Shaping a minibinder against a YhcH/YjgK/YiaL family protein

The starting design is a 76-residue minibinder that lays a strand and a helix against a YhcH/YjgK/YiaL family protein from Lactobacillaceae. All structures and binding outcomes here are computed, and none has been tested experimentally.

Target sequence: MEYRTEDINNFQFEIHEKRLDLHYIVSGEEQIDVSPDTAFVPVTEYNSDRDIQYVKEPSHYNKVILHAGDFVLIGMHEPHRTNGMVDGKSADVRKIVLKLGKE

Starting binder: VFTEEDYRELRDLIREALRNTGSGTIKLRVVPSNYERYIPDFAAALKKIFSELYEAEISMTRDGNLIEITATAKPR

Predicted complex (target, then binder):
């Protein structure tokens, strides 16, 4: 998948209930925010067809900067948001996302 | 619990990542609570994949609130 990175504050935090996300950066760079706090506060109802629920910004989270060749593993119920530009630079990113760990 | 399909997809991705890096080194970052919950299955899958493709060294370090797992594949 390819897209241009943006100010990460434009994106909502989300969780998944069914699968883990493994993100691999093929080219470019991206900031992904991930929180270990699985006691999230829902904003939307869980959408089972898409395996997604939007949640309020957690009180703390890790800013993960990924460059080409980097992976991040995101667990079920971990709030996260993606598509963050690095160092204030909007740029193209190419990545692969695997969904792992069937329920 | 990883399925056979999960294993194949992970293996194919690792193979592609190693080709793309040119160095034979990949890095994975994981949140500590996720690490504790899933590492037995994920680490076993990584070890199996690397043993099938190359000899590999796997090391883990702490980078702030994240665990960084580095795998370096060796020839033969």
């Amino acid at each position: 998948m390819e897209y241009r990175t943006e100010d990460i504050n434009n994106f909502q935090f989300e969780i998944h209930e069914k699968r883990l996300d493994l993100h691999y950066i093929v080219s470019g760079e991206e900031q992904i925010d991930v929180s270990p706090d699985t006691a999230f506060v829902p904003v939307t109802e869980y959408n089972s067809d898409r395996d997604i629920q939007y949640v309020k910004e957690p009180s703390h989270y890790n800013k993960v900067i990924l460059h080409a060749g980097d992976f991040v593993l995101i667990g079920m119920h971990e709030p996260h948001r993606t598509n963050g530009m690095v160092d204030g630079k909007s740029a193209d990113v190419r990545k692969i996302v695997l969904k792992l760990g069937k329920e | 619990v990883f399925t056979e399909e999960d294993y194949r997809e992970l293996r194919d991705l690792i193979r592609e990542a190693l080709r793309n890096t040119g160095s034979g080194t990949i890095k994975l970052r994981v949140v500590p609570s996720n690490y504790e919950r899933y590492i037995p299955d994920f680490a076993a899958a990584l070890k199996k994949i690397f043993s099938e493709l190359y000899e590999a060294e796997i090391s883990m370090t702490r980078d702030g609130n994240l665990i960084e797992i580095t795998a370096t594949a060796k020839p033969r």

The binder's first strand forms backbone hydrogen bonds with target Phe71 and Leu73, while its first helix covers target Tyr24, Phe71, Ile96 and Leu98. Each trial makes swaps in the parent sequence, meaning the best binder so far.

1. With Arg29 to Phe and Val30 to Ile, is predicted binding stronger or weaker? Result: Much stronger. Binder Phe29 gives up arginine's salt bridge to target Asp70 but rests against that residue, keeps target Val64 and adds target Leu66 and Val72. Binder Ile30 meets target Leu73, as valine does. The ring plausibly suits this largely hydrophobic patch, though neither swap is tested alone. Both enter the parent sequence.

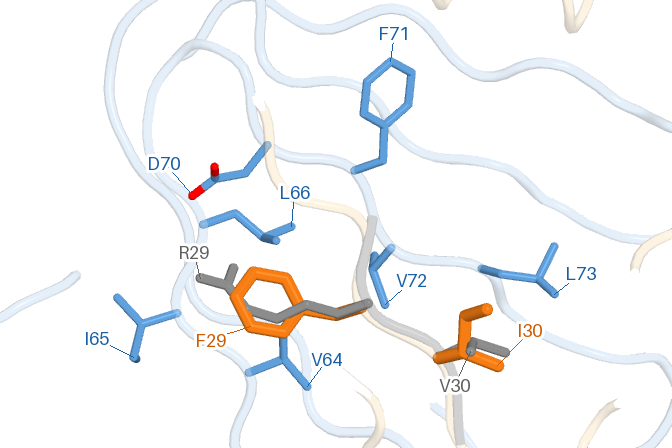
Arg29 to Phe and Val30 to Ile, old side chains gray and new orange, with target residues including Val64, Leu66 and Val72 in blue. The close-ups each come from a single predicted structure, whose polar contacts are dashed; the discussion ignores those that don't recur across predictions.

2. Where do predictions sort Ile26 to Asn, Lys27 to Ala and Phe29 to Asn: stronger binder, weaker binder or no change? Result: Much weaker binder. No reliable bound arrangement emerges. The polar asparagines probably cannot replace binder Ile26 on target Phe71 and binder Phe29 on its hydrophobic patch.

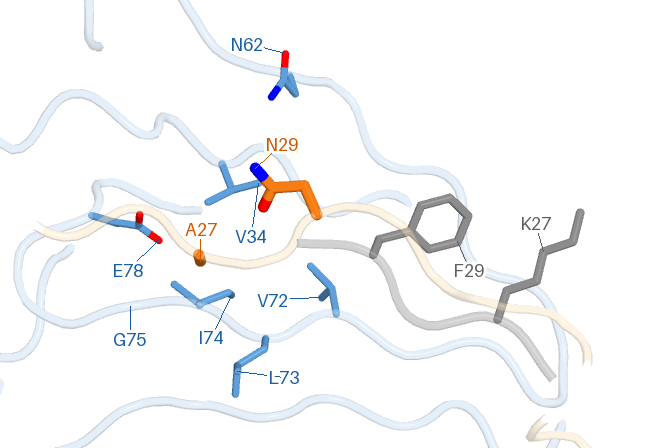
Phe29 to Asn and Lys27 to Ala, with target Val72, Leu73 and Ile74.

3. Are Val1 to Ala, Glu9 to Phe and Ala17 to Ile predicted to improve on the parent sequence? Result: No, a large step backward. The binder's placement becomes uncertain. In the parent, Ala17 nestles against target Tyr24 and Phe71, where a branched side chain may not fit.

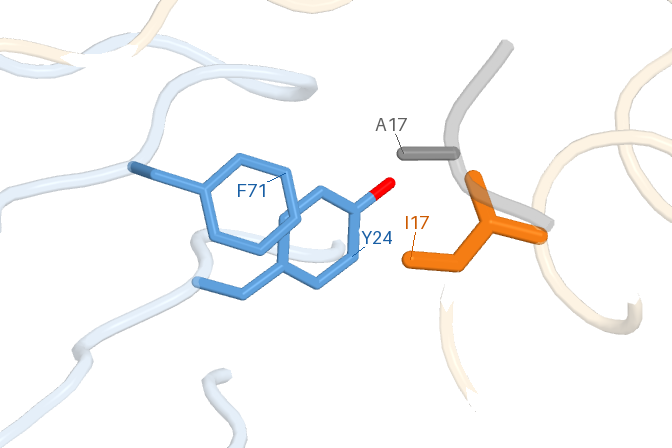
Ala17 to Ile, with target Tyr24 and Phe71.

4. Is modeled binding stronger or weaker with Phe2 to Tyr, Lys27 to Arg and Phe29 to Tyr? Result: Much weaker. Binder positions 27 and 29 keep their contacts, but Tyr2 loses target Leu20 and Leu100 and only grazes Gly101. Added hydroxyls may be costly beside hydrophobic surfaces.

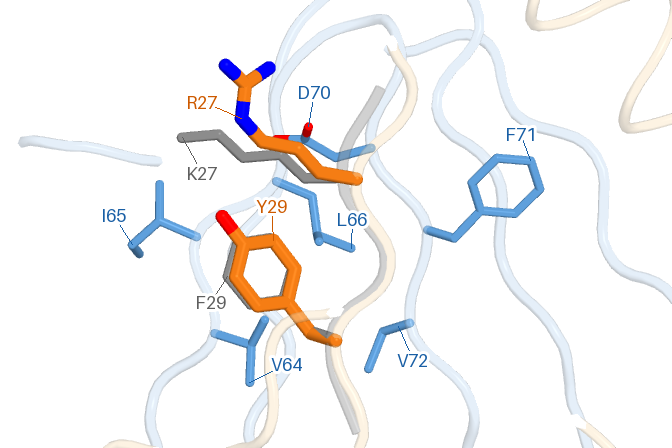
Phe29 to Tyr and Lys27 to Arg, with target Val64, Asp70 and Val72.

5. Should Leu13 to Ile, Ala17 to Trp and Pro32 to Leu give a stronger binder, a weaker binder or no change? Result: A much weaker predicted binder. Binder positions 13 and 17 both lose target Phe71, and Leu32 finds no lasting partner. Despite new contacts elsewhere, the altered shapes may unseat the helix.

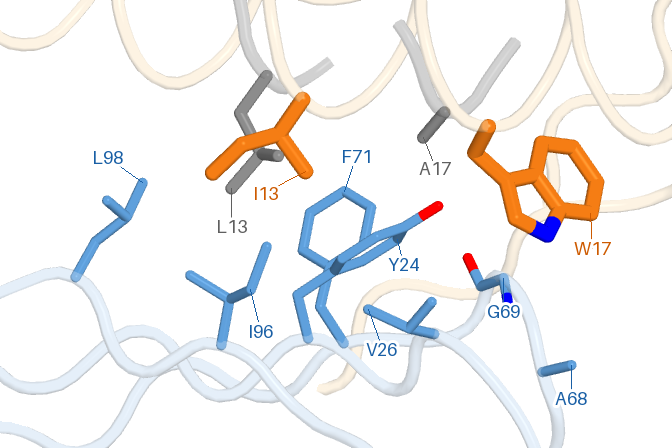
Leu13 to Ile and Ala17 to Trp, with target Tyr24, Gly69 and Phe71.

6. Do Phe2 to Glu and Ile14 to Met improve predicted binding? Result: No, a large step backward. Binder Met14 engages target Phe71 more fully, but Glu2 abandons target Leu20, Leu100 and Gly101. A carboxylate is probably a poor substitute for a ring between leucines.

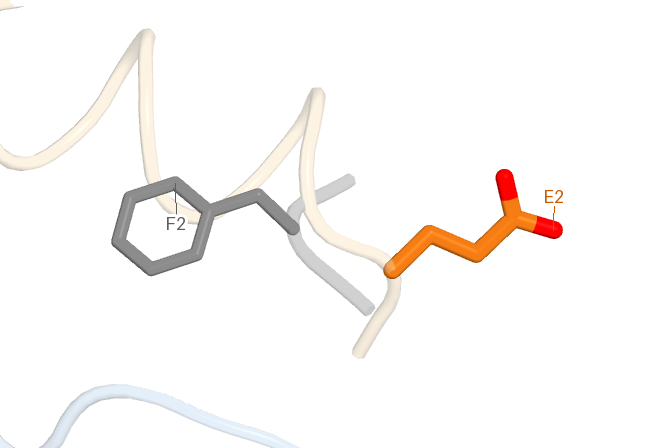
Phe2 to Glu, with the old binder overlaid on the new pose and no target residue near enough to draw.

7. Which word fits predicted binding after Glu9 to Asp, Leu10 to Ile and Leu13 to Lys: stronger or weaker? Result: Weaker, by far. No dependable complex forms in the model. Binder Leu13 normally sits among target Tyr24, Phe71, Ile96 and Leu98, where burying lysine's charge would likely be expensive.

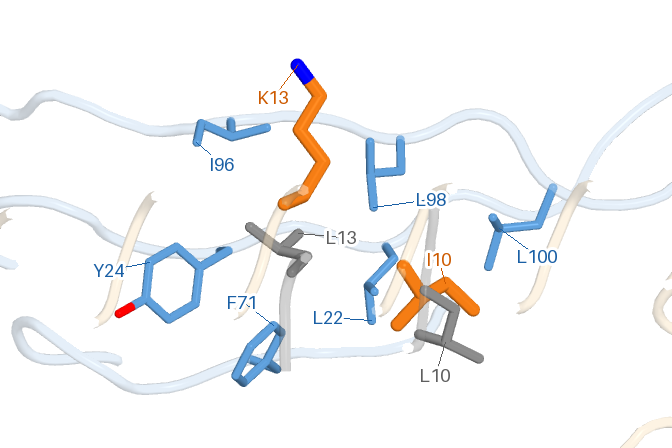
Leu13 to Lys and Leu10 to Ile, with target Tyr24, Phe71, Ile96 and Leu98.

8. Which bin suits Val1 to Asn, Pro32 to Phe and Leu66 to Tyr: stronger binder, weaker binder or no change? Result: A much weaker predicted binder. Its position is unresolved. The parent's Pro32 and Leu66 only brush the target, and its Val1 bonds through the backbone, so these contacts do not explain the drop.

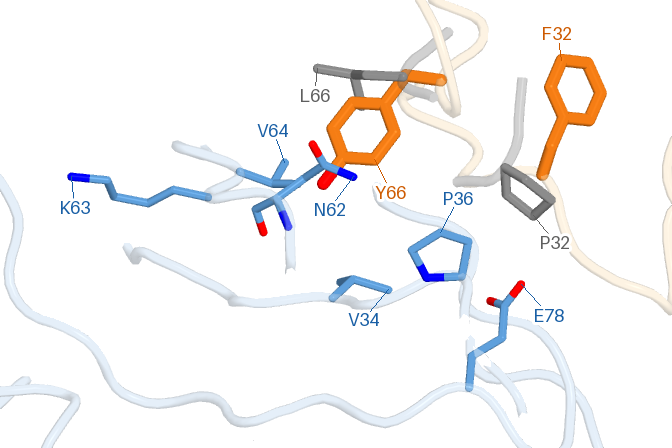
Leu66 to Tyr and Pro32 to Phe, with target Pro36, Asn62, Val64 and Glu78.

9. Is an improvement expected from Val1 to Asp, Leu10 to Trp and Phe29 to Glu? Result: No, a large step backward. The binder cannot be placed with confidence. Its Glu29 would bring negative charge to the hydrophobic patch beside target Asp70, and its Trp10 may crowd the interface.

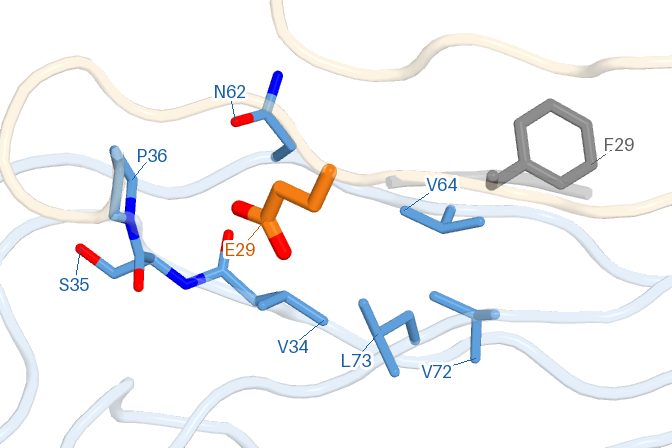
Phe29 to Glu, overlaid on the earlier design's pose, with target Val64, Val72 and Leu73.

10. Do Val1 to Trp, Ile39 to Phe and Phe42 to Trp make computed binding stronger or weaker? Result: Much weaker. Binder Trp42 keeps target Leu73 and adds target Leu20 and Leu100, while binder Val31 loses target Asn62. Contacts offer little explanation; the extra bulk might strain the binder's fold.

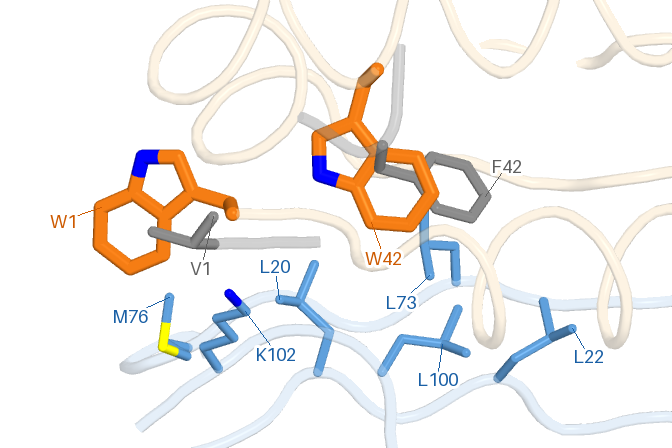
Phe42 to Trp and Val1 to Trp, with target Leu20, Leu73, Leu100 and Lys102.

11. How would you sort Ile26 to Pro, Ile30 to Arg and Phe42 to Tyr: stronger binder, weaker binder or no change? Result: A much weaker predicted binder. No convincing fit appears. Proline may distort the binder's pairing strand, while the other swaps bring charge and polarity to hydrophobic target Leu73.

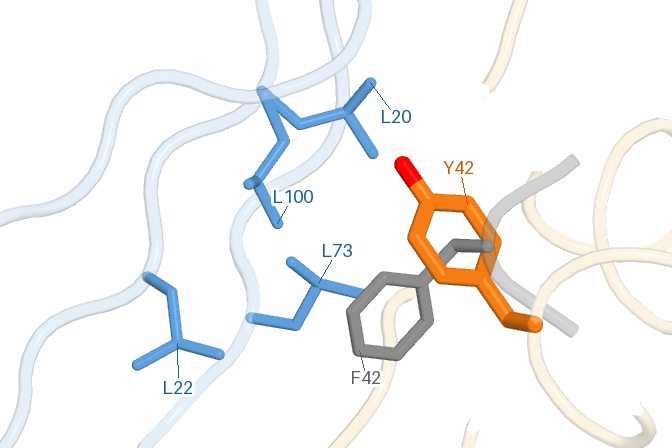
Phe42 to Tyr, with target Leu20, Leu22, Leu73 and Leu100.

12. Are Asp6 to Leu and Phe29 to Leu predicted to beat the parent sequence? Result: No, a large step backward. The bound geometry is uncertain. Leucine cannot reproduce binder Asp6's hydrogen bond to the backbone of target Gly101, and may cover less surface than binder Phe29.

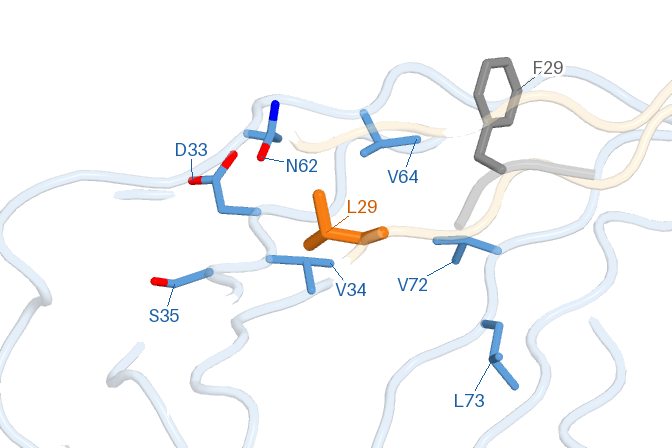
Phe29 to Leu, overlaid on the earlier design's pose, with target Val64, Val72 and Leu73.

13. With Val1 to Gln, Leu10 to Ser and Ile14 to Tyr, is expected binding stronger or weaker? Result: Much weaker. Binder Gln1 keeps the backbone bond to target Lys102, Ser10 stays in marginal contact, and Tyr14 now leans on target Leu22 and Phe71. These contacts leave the loss unexplained.

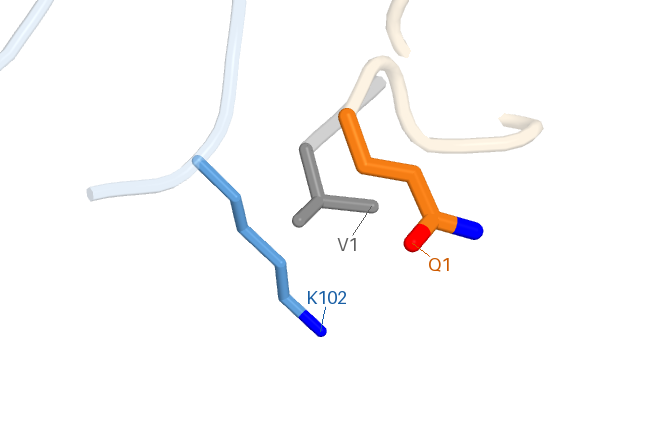
Val1 to Gln, with target Lys102.

14. Do Glu9 to Val, Ile26 to Thr and Leu28 to Ala belong under stronger binder, weaker binder or no change? Result: A much weaker predicted binder. Binder Val9 settles against target Leu98, but binder positions 13, 17 and 26 all lose target Phe71. Although binder Ala28 still reaches that ring, smaller strand side chains seem to loosen the cluster around it.

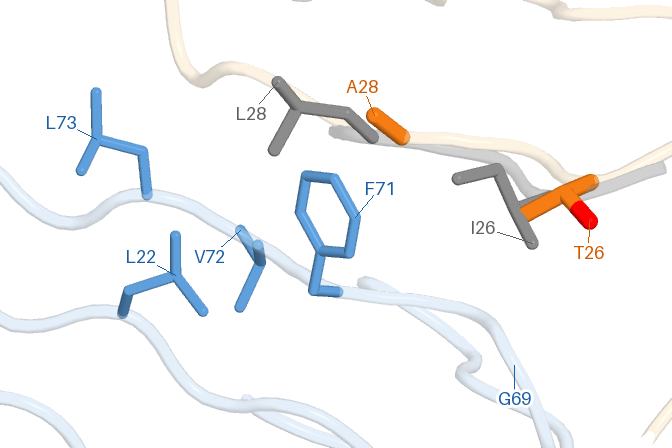
Leu28 to Ala and Ile26 to Thr, with target Gly69, Phe71 and Leu73.

15. Do predictions favor Glu16 to Leu, Leu28 to Ile and Pro32 to Val over the parent sequence? Result: Yes, an improvement. Binder Leu16 newly skims target Ile96, Ile28 retains target Phe71, and Val32 stays lightly against target Pro36. Binder Tyr38 gains a hydrogen bond to the backbone of target Gly75. These small adjustments may add up, and all three swaps join the parent sequence.

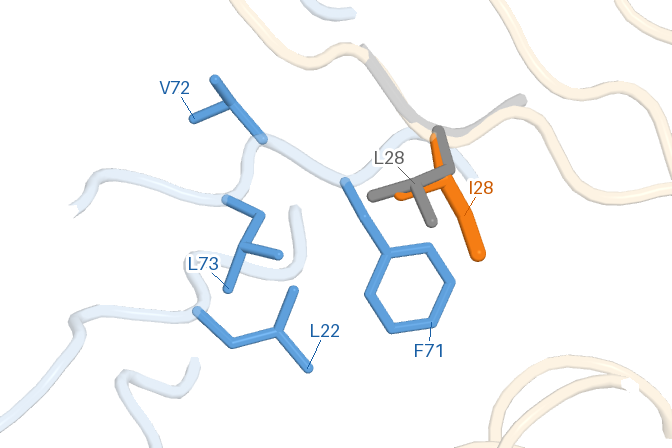
Leu28 to Ile, with target Leu22, Phe71, Val72 and Leu73.

16. Is predicted binding stronger or weaker with Leu13 to Phe and Phe29 to Val? Result: Much weaker. Binder Phe13 keeps leucine's partners and adds target Leu22, but Val29 loses target Leu66 and Asp70. Valine appears too short to span that patch, though crowding at binder position 13 could also contribute.

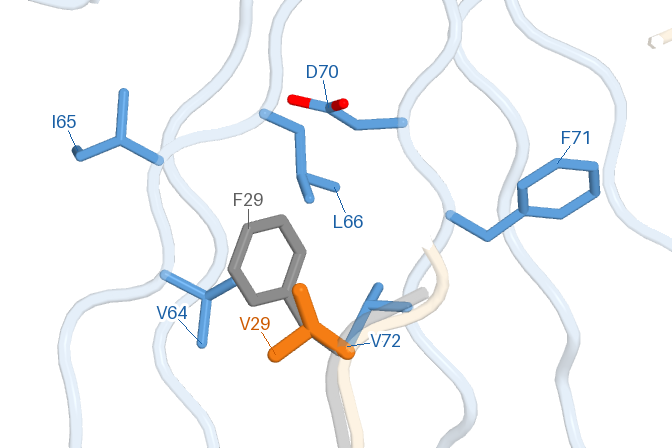
Phe29 to Val, with target Val64, Leu66, Asp70 and Val72.

17. Are Asn20 to Leu, Lys27 to Arg and Lys48 to Arg a predicted improvement? Result: Yes, an improvement. Binder Arg27 keeps its backbone bond to target Phe71, adds another to Gly69 and forms a salt bridge with Asp70. Binder Leu20 only grazes target Tyr24 and Val26, and binder Arg48 has no steady target contact. The new bonds are a plausible cause, though no swap is isolated. All three are kept.

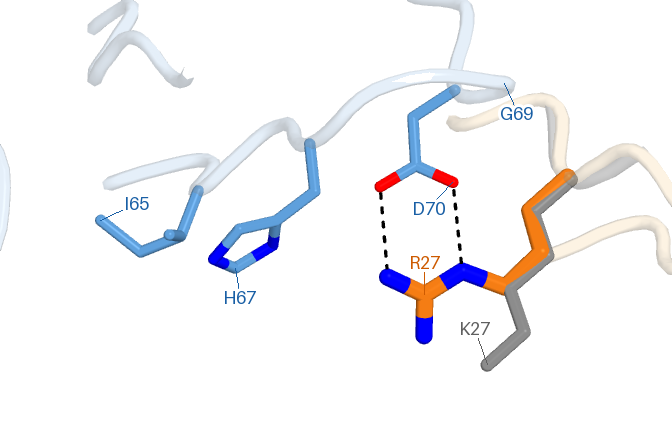
Lys27 to Arg, with target Gly69 and Asp70.

The best design combines trials 1, 15 and 17 and is predicted to bind far better than the start, with a confidently modeled interface.

Final binder: VFTEEDYRELRDLIRLALRLTGSGTIRIFIVVSNYERYIPDFAAALKRIFSELYEAEISMTRDGNLIEITATAKPR

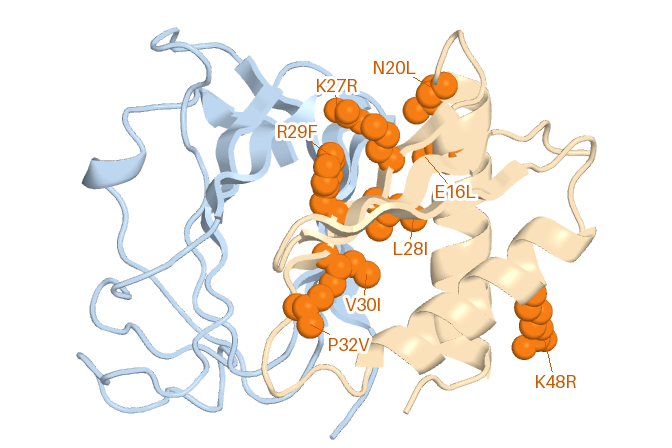
The final complex, with the target pale blue, the binder pale orange and side chains that differ from the start as orange spheres.

The predictions favor a binder strand paired with the backbone of target Gly69, Phe71 and Leu73. Along it, they favor isoleucines at binder positions 26, 28 and 30 over target Phe71 and Leu73, Arg27 beside target Asp70, and Phe29 across target Val64, Leu66 and Val72. On the binder's helix, Leu13 and a small Ala17 suit target Tyr24 and Phe71. Binder Phe2 covers target Leu20 and Leu100, while binder Asp6 and Tyr38 supply polar bonds to the target's loops.

The predictions disfavor variants that put charged or polar groups on these hydrophobic patches, shrink the strand's hydrophobic side chains, or enlarge binder positions 17 and 42. Because the swaps come in groups, each single-position preference remains an inference.